Designing a nanobody against a PilT protein domain protein

The target is a PilT protein domain protein from Sphingobacteriaceae: MDSKVFLDANFLLDFLLKRKGYDIAFQLLSLAQKRKIKAFTNPSIIQTISFYLQKNFDPTISKVLLLELLKILTIVETDQETILNALNSPIKDIEDAIHYYTVLKHQLDYLITNDIDFLKLDSSLISIKTPTDFLKLFQD

The starting nanobody, numbered sequentially along its chain: EVQLVESGGGLVQAGGSLGLSCSASGLILAASDTGWYRQAPGKQREFVARITRFGEIDYADTVKGRFTISRDNAKNTVYLQMNSLKPEDTAVYYCSSGIFFSSEYWGQGTLVTVSS

This is the structural model for those sequences.
């Protein structure tokens, strides 16, 4: 069974904009392209990365990059119940809470982030890893 | 359908210059990483030059200072200007391009022959 992995905006921007962390992001997304993992994101993350892409590229190029990315990623949706669960949780950052509960709702295995506060939420319910630490677990 | 078409190959004397073009259809080169590779008879295909969608450029050591890669986004075309040509530059030159995973598409090649 292939690991189901949720990818946040900063991870995807490292890849799309060739920022610091590009090499690691490339390795992880290569696994997704080769169908060795199943990679997921959500519509709000697409909106976020679209905003930053358009600071670097015109809308035509930005659309091409997003369409190509979606050949590798699958969108999972967040319903009202999931948002209500996130808002009632003790997680302070609302965006992180919504992503956390989206991952739970869709029974994904991993959430990948470099956000230090989000990494503290690592637990037996959801494995939250940096891209580097995830790749170490996969490389065996 | 993606097509990459190289042109500009030919016969040139050592020390001369030649310009190659790679025109694309079905792929926007401004969104792509595009490169030139070459293959001499009986040898492995080798990297020559690459330009990324950000305009970052990389060259093989054997051509640095002699070759220049560039891109014209309006014409959807990538160029390789080859100066100070040597007989060892004789090869079929291939254009290759891809958006995220480079070398996804290849042209048919254009022959460059450098006579001594």
């Amino acid at each position: 069974m292939d690991s189901k992995v949720f990818l946040d905006a900063n991870f995807l921007l490292d890849f799309l904009l060739k920022r610091k962390g590009y090499d690691i992001a490339f390795q992880l997304l290569s696994l997704a392209q080769k169908r060795k993992i199943k990679a997921f994101t959500n519509p709000s993350i697409i909106q976020t990365i679209s905003f930053y892409l358009q600071k670097n590229f015109d809308p035509t190029i930005s659309k091409v990059l997003l369409l190509e990315l979606l050949k590798i990623l699958t969108i999972v949706e967040t319903d009202q119940e999931t948002i209500l669960n996130a808002l009632n949780s003790p997680i302070k950052d609302i965006e992180d809470a919504i992503h956390y509960y989206t991952v739970l709702k869709h029974q994904l295995d991993y959430l990948i982030t470099n956000d230090i506060d989000f990494l503290k939420l690592d637990s037996s319910l959801i494995s939250i890893k940096t891209p580097t630490d995830f790749l170490k677990l996969f490389q065996d | 359908e993606v097509q990459l078409v190289e042109s500009g190959g030919g016969l040139v004397q050592a020390g001369g210059s030649l310009g190659l073009s790679c025109s694309a259809s079905g792929l926007i080169l401004a969104a792509s990483d595009t490169g030139w590779y070459r293959q001499a008879p009986g040898k492995q295909r080798e990297f020559v030059a690459r330009i990324t969608r950000f305009g970052e450029i990389d060259y093989a050591d054997t051509v640095k200072g002699r070759f220049t890669i560039s891109r014209d986004n309006a014409k959807n075309t990538v160029y390789l200007q080859m100066n100070s040509l040597k007989p060892e530059d004789t090869a079929v030159y291939y254009c290759s391009s891809g958006i995220f995973f480079s070398s996804e598409y290849w042209g048919q090649g254009t022959l460059v022959t450098v006579s001594s």

All structures and effects of substitutions described here come from computational prediction, not measurement.

What is your call on Ile28→Val/Ala30→Gly in the binder: keep, cut, or indifferent?

Result: Keep; predicted binding improves, making this the running best. In CDR1, Val28 settles against target Val64, which isoleucine only grazed, while position 30 still just brushes target Ile61. The smaller side chains may seat the loop better, although the binder loses a salt bridge and a hydrogen bond elsewhere.

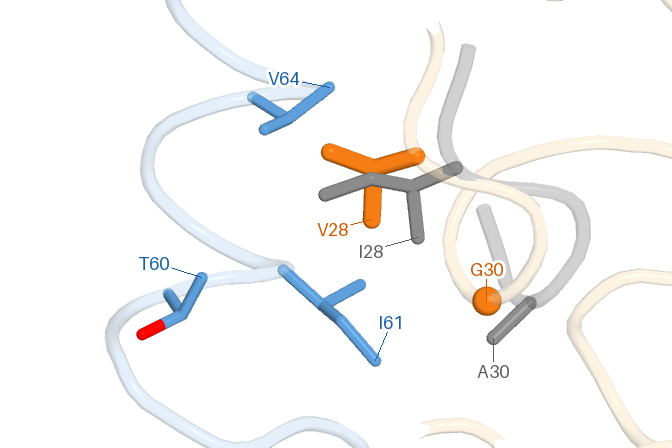
Ile28→Val/Ala30→Gly, with old side chains gray, new ones orange, and target Thr60, Ile61 and Val64 blue. Dashes in these pictures mark polar contacts in a single prediction; the text follows the consensus of the predictions, so the two can differ.

Does Gly30→Ser/Phe101→Tyr improve binding to the target?

Result: No, predicted binding is far worse. Phe101 in CDR3 lies in a largely hydrophobic pocket lined by target Phe15, Phe26, Leu29 and Ile72. A hydroxyl may be unwelcome there, but the variant has no reliable pose to check.

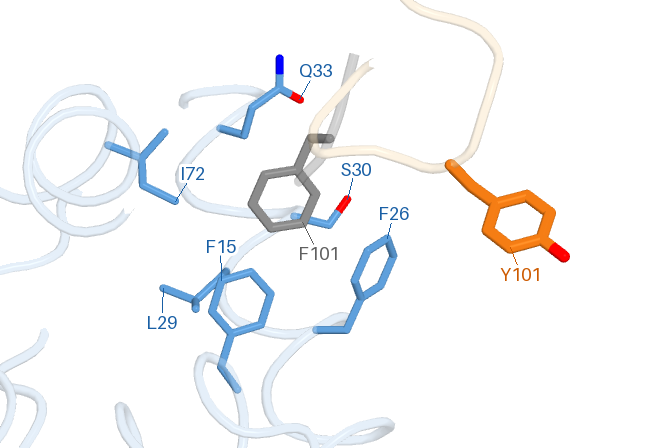
Phe101→Tyr laid onto the running best's pose, among target Phe15, Phe26, Leu29 and Ile72.

Is Phe100→Tyr/Phe101→Ile deleterious to binding?

Result: Yes, it is predicted to be deleterious. Tyr100 keeps the old ring's contacts and adds a hydrogen bond to the backbone of target Leu65. Ile101, however, no longer reaches target Phe15, suggesting an underfilled pocket.

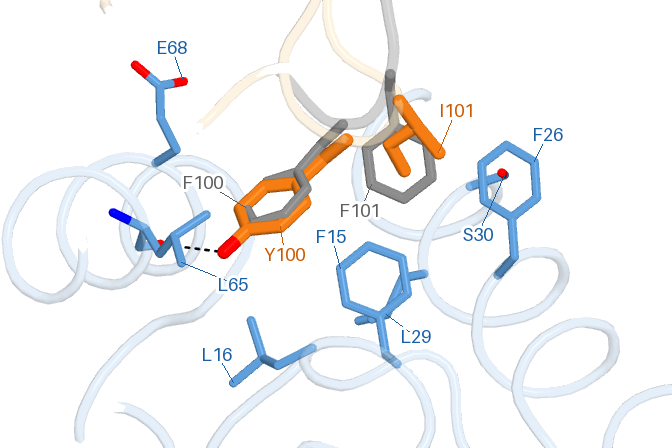
Phe100→Tyr/Phe101→Ile beside target Phe15, Leu16, Phe26 and Leu65.

Would you keep Arg53→Pro/Ser103→Gly, cut it, or be indifferent?

Result: Indifferent; predicted binding is flat, and the running best stands. Proline rests on target Phe57 as arginine did, and binder position 103 has no lasting contact either way. The arginine's charge seems dispensable.

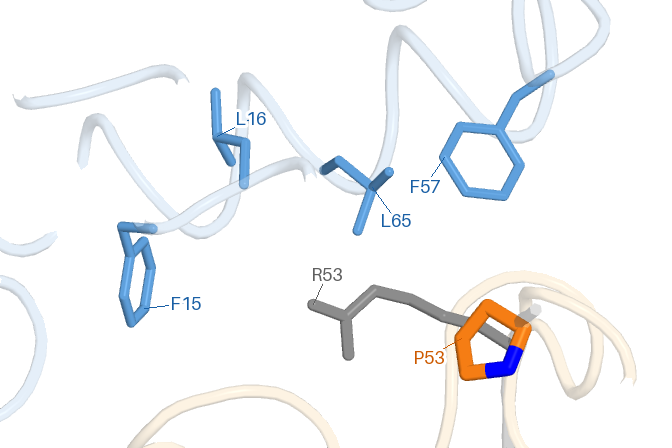
Arg53→Pro near target Leu16, Phe57 and Leu65.

Does Asp33→Asn/Arg53→Leu/Phe100→Leu improve binding?

Result: No, it is roughly neutral in the prediction and is not carried forward. Leu53 adds contact with target Leu65, while Leu100 gives up target Leu16 and Leu69, so a gain and a loss may cancel. Binder position 33 stays unengaged.

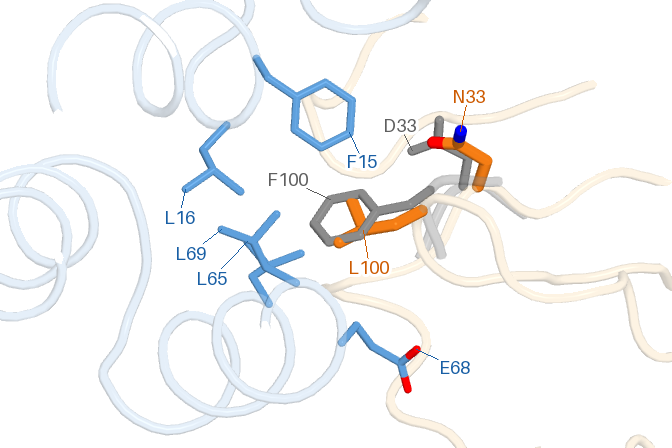
Phe100→Leu and Asp33→Asn, with target Phe15, Leu16, Leu65 and Leu69.

Is Ala31→Leu/Phe101→Trp deleterious to binding?

Result: Yes, modelled binding suffers severely. Ala31 sits against target Val64 and Leu65, and Phe101 is already surrounded by its pocket. Either larger side chain could crowd the interface, though the variant cannot be placed with confidence.

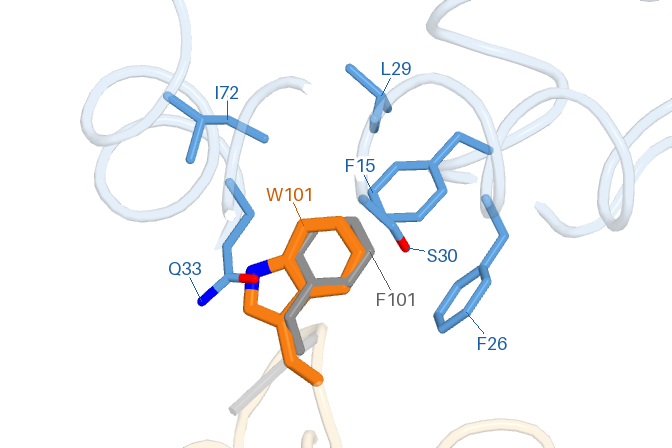
Phe101→Trp among target Phe26, Leu29, Gln33 and Ile72.

Keep, cut, or indifferent: where does Arg53→Ile/Phe100→Val/Phe101→Met belong?

Result: Cut; predicted binding worsens greatly. Ile53 still meets target Phe57, and Met101 keeps the pocket contacts, adding a hydrogen bond from its backbone to target Gln33. Val100 retains only target Phe15, losing Leu16, Leu65, Glu68 and Leu69, which makes it the likeliest cause.

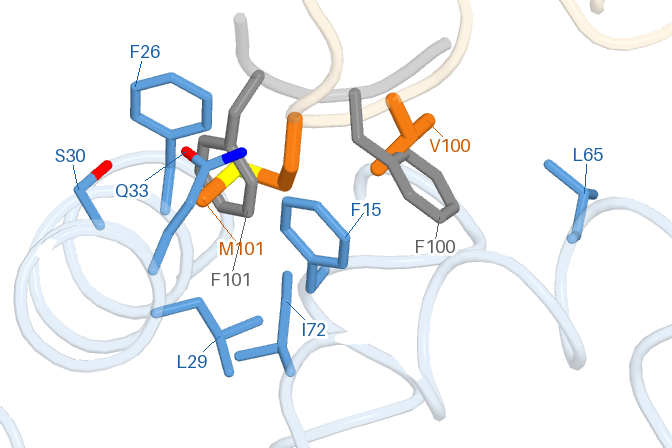
Phe100→Val/Phe101→Met with target Phe15, Phe26, Gln33 and Leu65.

Does Val28→Trp/Arg53→Ile/Phe100→Met improve binding?

Result: No, computed binding is much worse, and no dependable pose emerges. Tryptophan may be too bulky beside target Val64, and flexible methionine may replace the flat Phe100 ring poorly, but the effects cannot be separated.

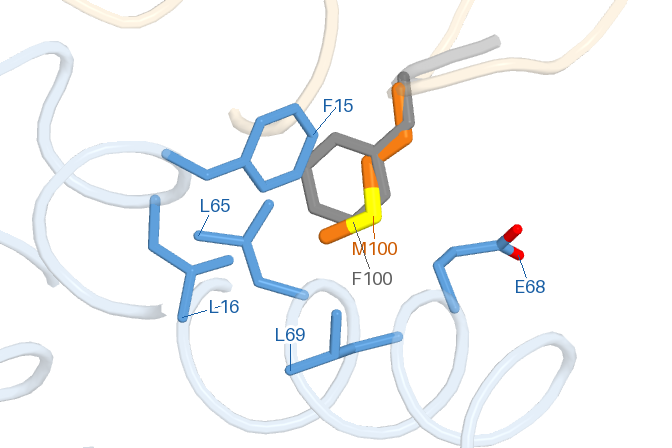
Phe100→Met beside target Phe15, Leu16, Leu65 and Glu68.

Is Gly30→Asn/Phe101→Tyr deleterious to binding?

Result: Yes, strongly so in the prediction, with the pose left uncertain. Tyrosine may again be ill suited to the pocket around target Phe26. Both Tyr101 variants also replace binder Gly30, however, so losing glycine's backbone freedom is an equally possible cause.

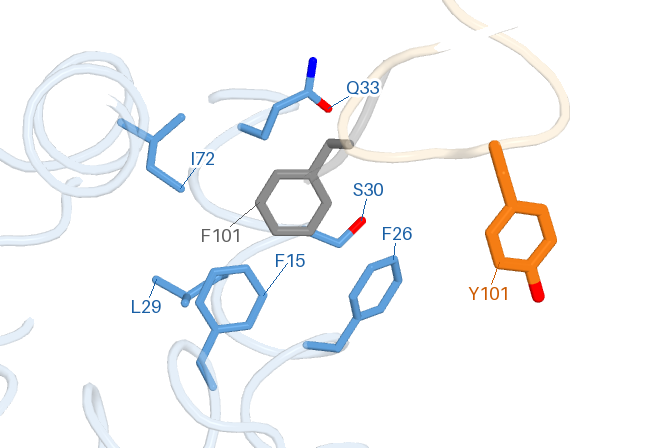
Phe101→Tyr superimposed on the running best's pose, with target Phe26, Ser30 and Gln33.

What is your call on Phe54→Pro/Ser103→Asn: keep, cut, or indifferent?

Result: Cut; predicted binding worsens. Phe54 in CDR2 lies against target Leu17, Lys18 and Phe57, whereas proline holds no stable contact. Binder position 103 remains unengaged, so the missing ring probably explains the decline.

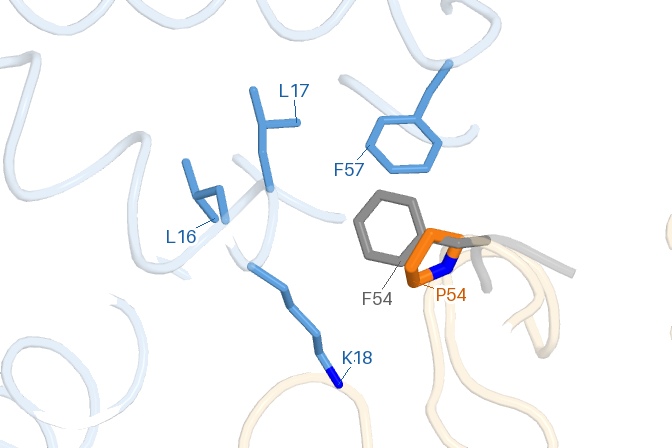
Phe54→Pro near target Leu17, Lys18 and Phe57.

Does Arg53→Leu/Phe54→Ile improve binding?

Result: Yes, in the prediction, and this becomes the running best. Leu53 keeps target Phe57 and adds Lys18 and Leu65, while Ile54 releases target Phe57 but holds Leu17 and Lys18. Binder Asp33 regains its salt bridge to target Lys18. Leucine plausibly suits this greasy patch beside a lysine better than positively charged arginine does.

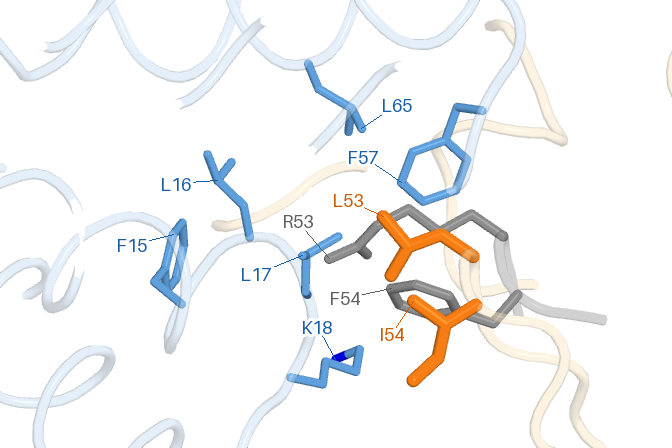
Arg53→Leu/Phe54→Ile with target Leu17, Lys18, Phe57 and Leu65.

Is Thr52→Val/Phe100→Ile deleterious to binding?

Result: Yes, predicted binding falls sharply. Ile100 touches target Phe15 and Glu68 but loses Leu16, Leu65 and Leu69, and Val52 only skims target Lys18, where threonine rested. As with Val100, a short, β-branched side chain seems unable to span the patch.

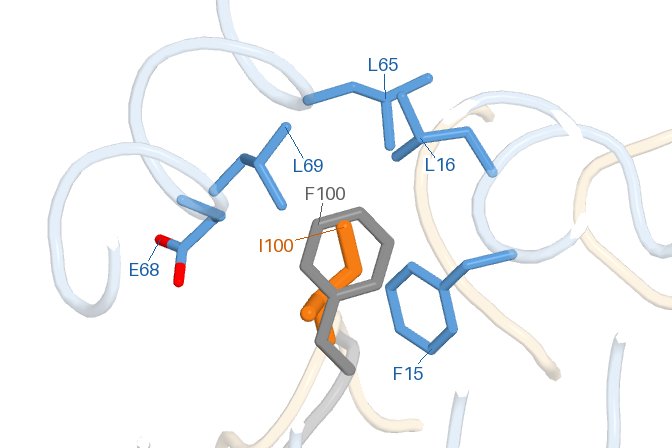
Phe100→Ile beside target Phe15, Leu16, Leu65 and Glu68.

Would you keep Gly30→Tyr/Ile99→Val, cut it, or be indifferent?

Result: Cut; modelled binding is far worse. Gly30 lies just within reach of target Phe57 and Ile61, and Ile99 leans on target Glu68. Tyrosine may crowd CDR1 or valine may fall short, but without a trustworthy pose both are guesses.

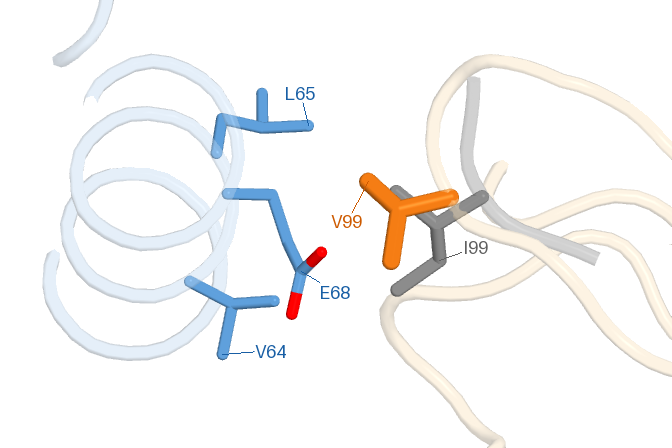
Ile99→Val near target Val64, Leu65 and Glu68.

Does Ile54→Trp/Asp58→Thr improve binding?

Result: Yes, predicted binding improves, and both substitutions join the running best. Trp54 keeps target Leu17 and Lys18, extends to Leu16 and Tyr22, and hydrogen-bonds to the Leu16 backbone. Its broad ring and NH donor probably suit this site, since Thr58 makes no lasting contact. Binder Glu56 takes over from Asp33 in the salt bridge to target Lys18.

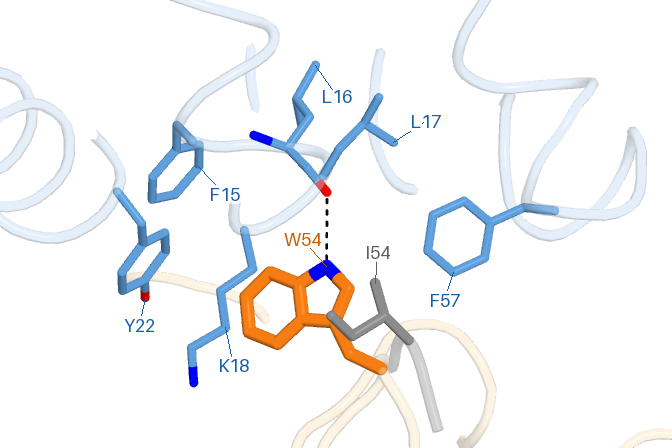
Ile54→Trp with target Leu16, Leu17, Lys18 and Tyr22.

Is Val28→Phe/Trp54→Lys deleterious to binding?

Result: Yes, it is predicted to be highly deleterious. Phe28 still meets target Val64, but Lys54 trades all of tryptophan's contacts for target Phe57. Binder Glu56 also loses its salt bridge, perhaps because a new positive charge sits near target Lys18.

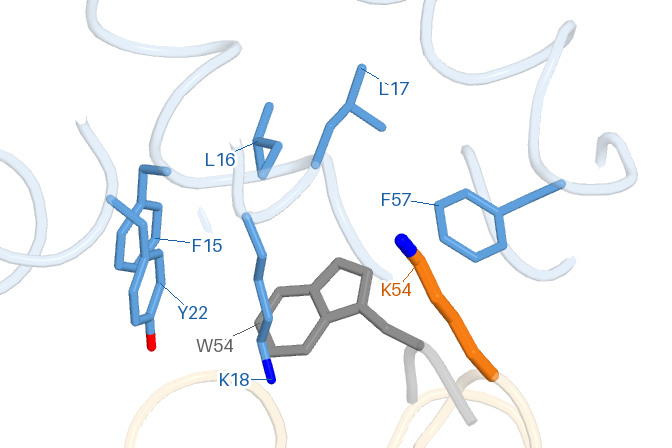
Trp54→Lys near target Lys18, Tyr22 and Phe57.

Keep, cut, or indifferent: where does Trp54→His/Phe100→Leu/Ser102→Asn belong?

Result: Cut; computed binding worsens greatly. His54 preserves the hydrogen bond but stops packing against target Leu16, Leu17 and Tyr22. Leu100 also leaves target Leu16, and Asn102 loses a glancing contact with target Glu68. Since Leu100 appeared in a neutral variant, the smaller ring at 54 is the stronger suspect.

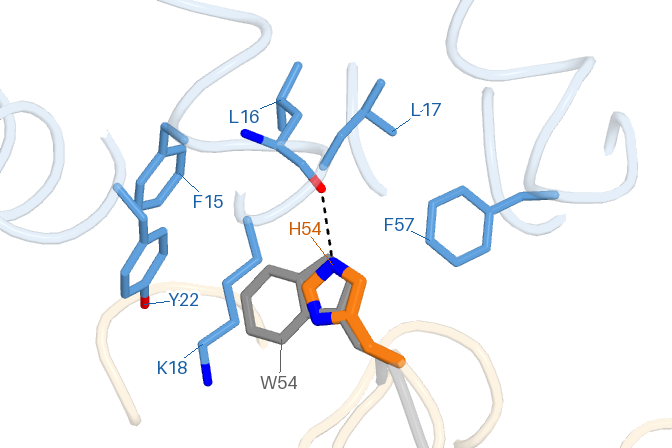
Trp54→His beside target Leu16, Lys18 and Tyr22.

Does Ser32→Ala/Asp33→Asn/Gly98→Gln improve binding?

Result: Yes, predicted binding improves, and all three are kept. None of these binder positions touches the target consistently before or after, so the contacts do not explain the gain.

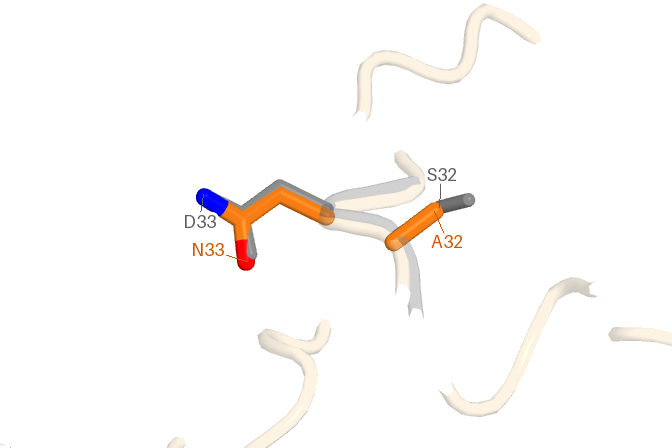
Ser32→Ala/Asp33→Asn, with no target residue close enough to draw.

That variant is the overall best, predicted to bind far better than the start and with a confidently modelled interface. It carries Ile28→Val/Ala30→Gly/Ser32→Ala/Asp33→Asn/Arg53→Leu/Phe54→Trp/Asp58→Thr/Gly98→Gln.

Its sequence is: EVQLVESGGGLVQAGGSLGLSCSASGLVLGAANTGWYRQAPGKQREFVARITLWGEITYADTVKGRFTISRDNAKNTVYLQMNSLKPEDTAVYYCSSQIFFSSEYWGQGTLVTVSS

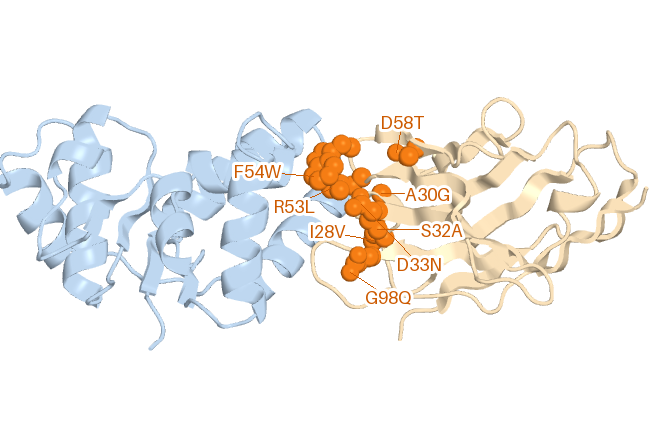
The final complex, with the target pale blue, the binder pale orange, and side chains that differ from the start as orange spheres.

The predictions favor a mostly hydrophobic interface carried by aromatic rings at binder positions 54, 100 and 101, although no substitution is tested alone. Phe100 covers target Phe15, Leu16, Leu65 and Glu68, while Phe101 fills the pocket around target Phe26, Leu29 and Ile72. Trp54 combines broad packing with a hydrogen bond to the target's Leu16 backbone.

Around these, the favored binder has small side chains at 28, 30 and 31, leucine at 53 against target Phe57 and Leu65, Ile99 on target Glu68, and Glu56 paired with target Lys18. The predictions argue against added bulk in CDR1, against valine or isoleucine at 100, and against proline, lysine or histidine at 54. They also favor leaving Gly30 and Phe101 alone, since every variant that replaces either is predicted to bind worse.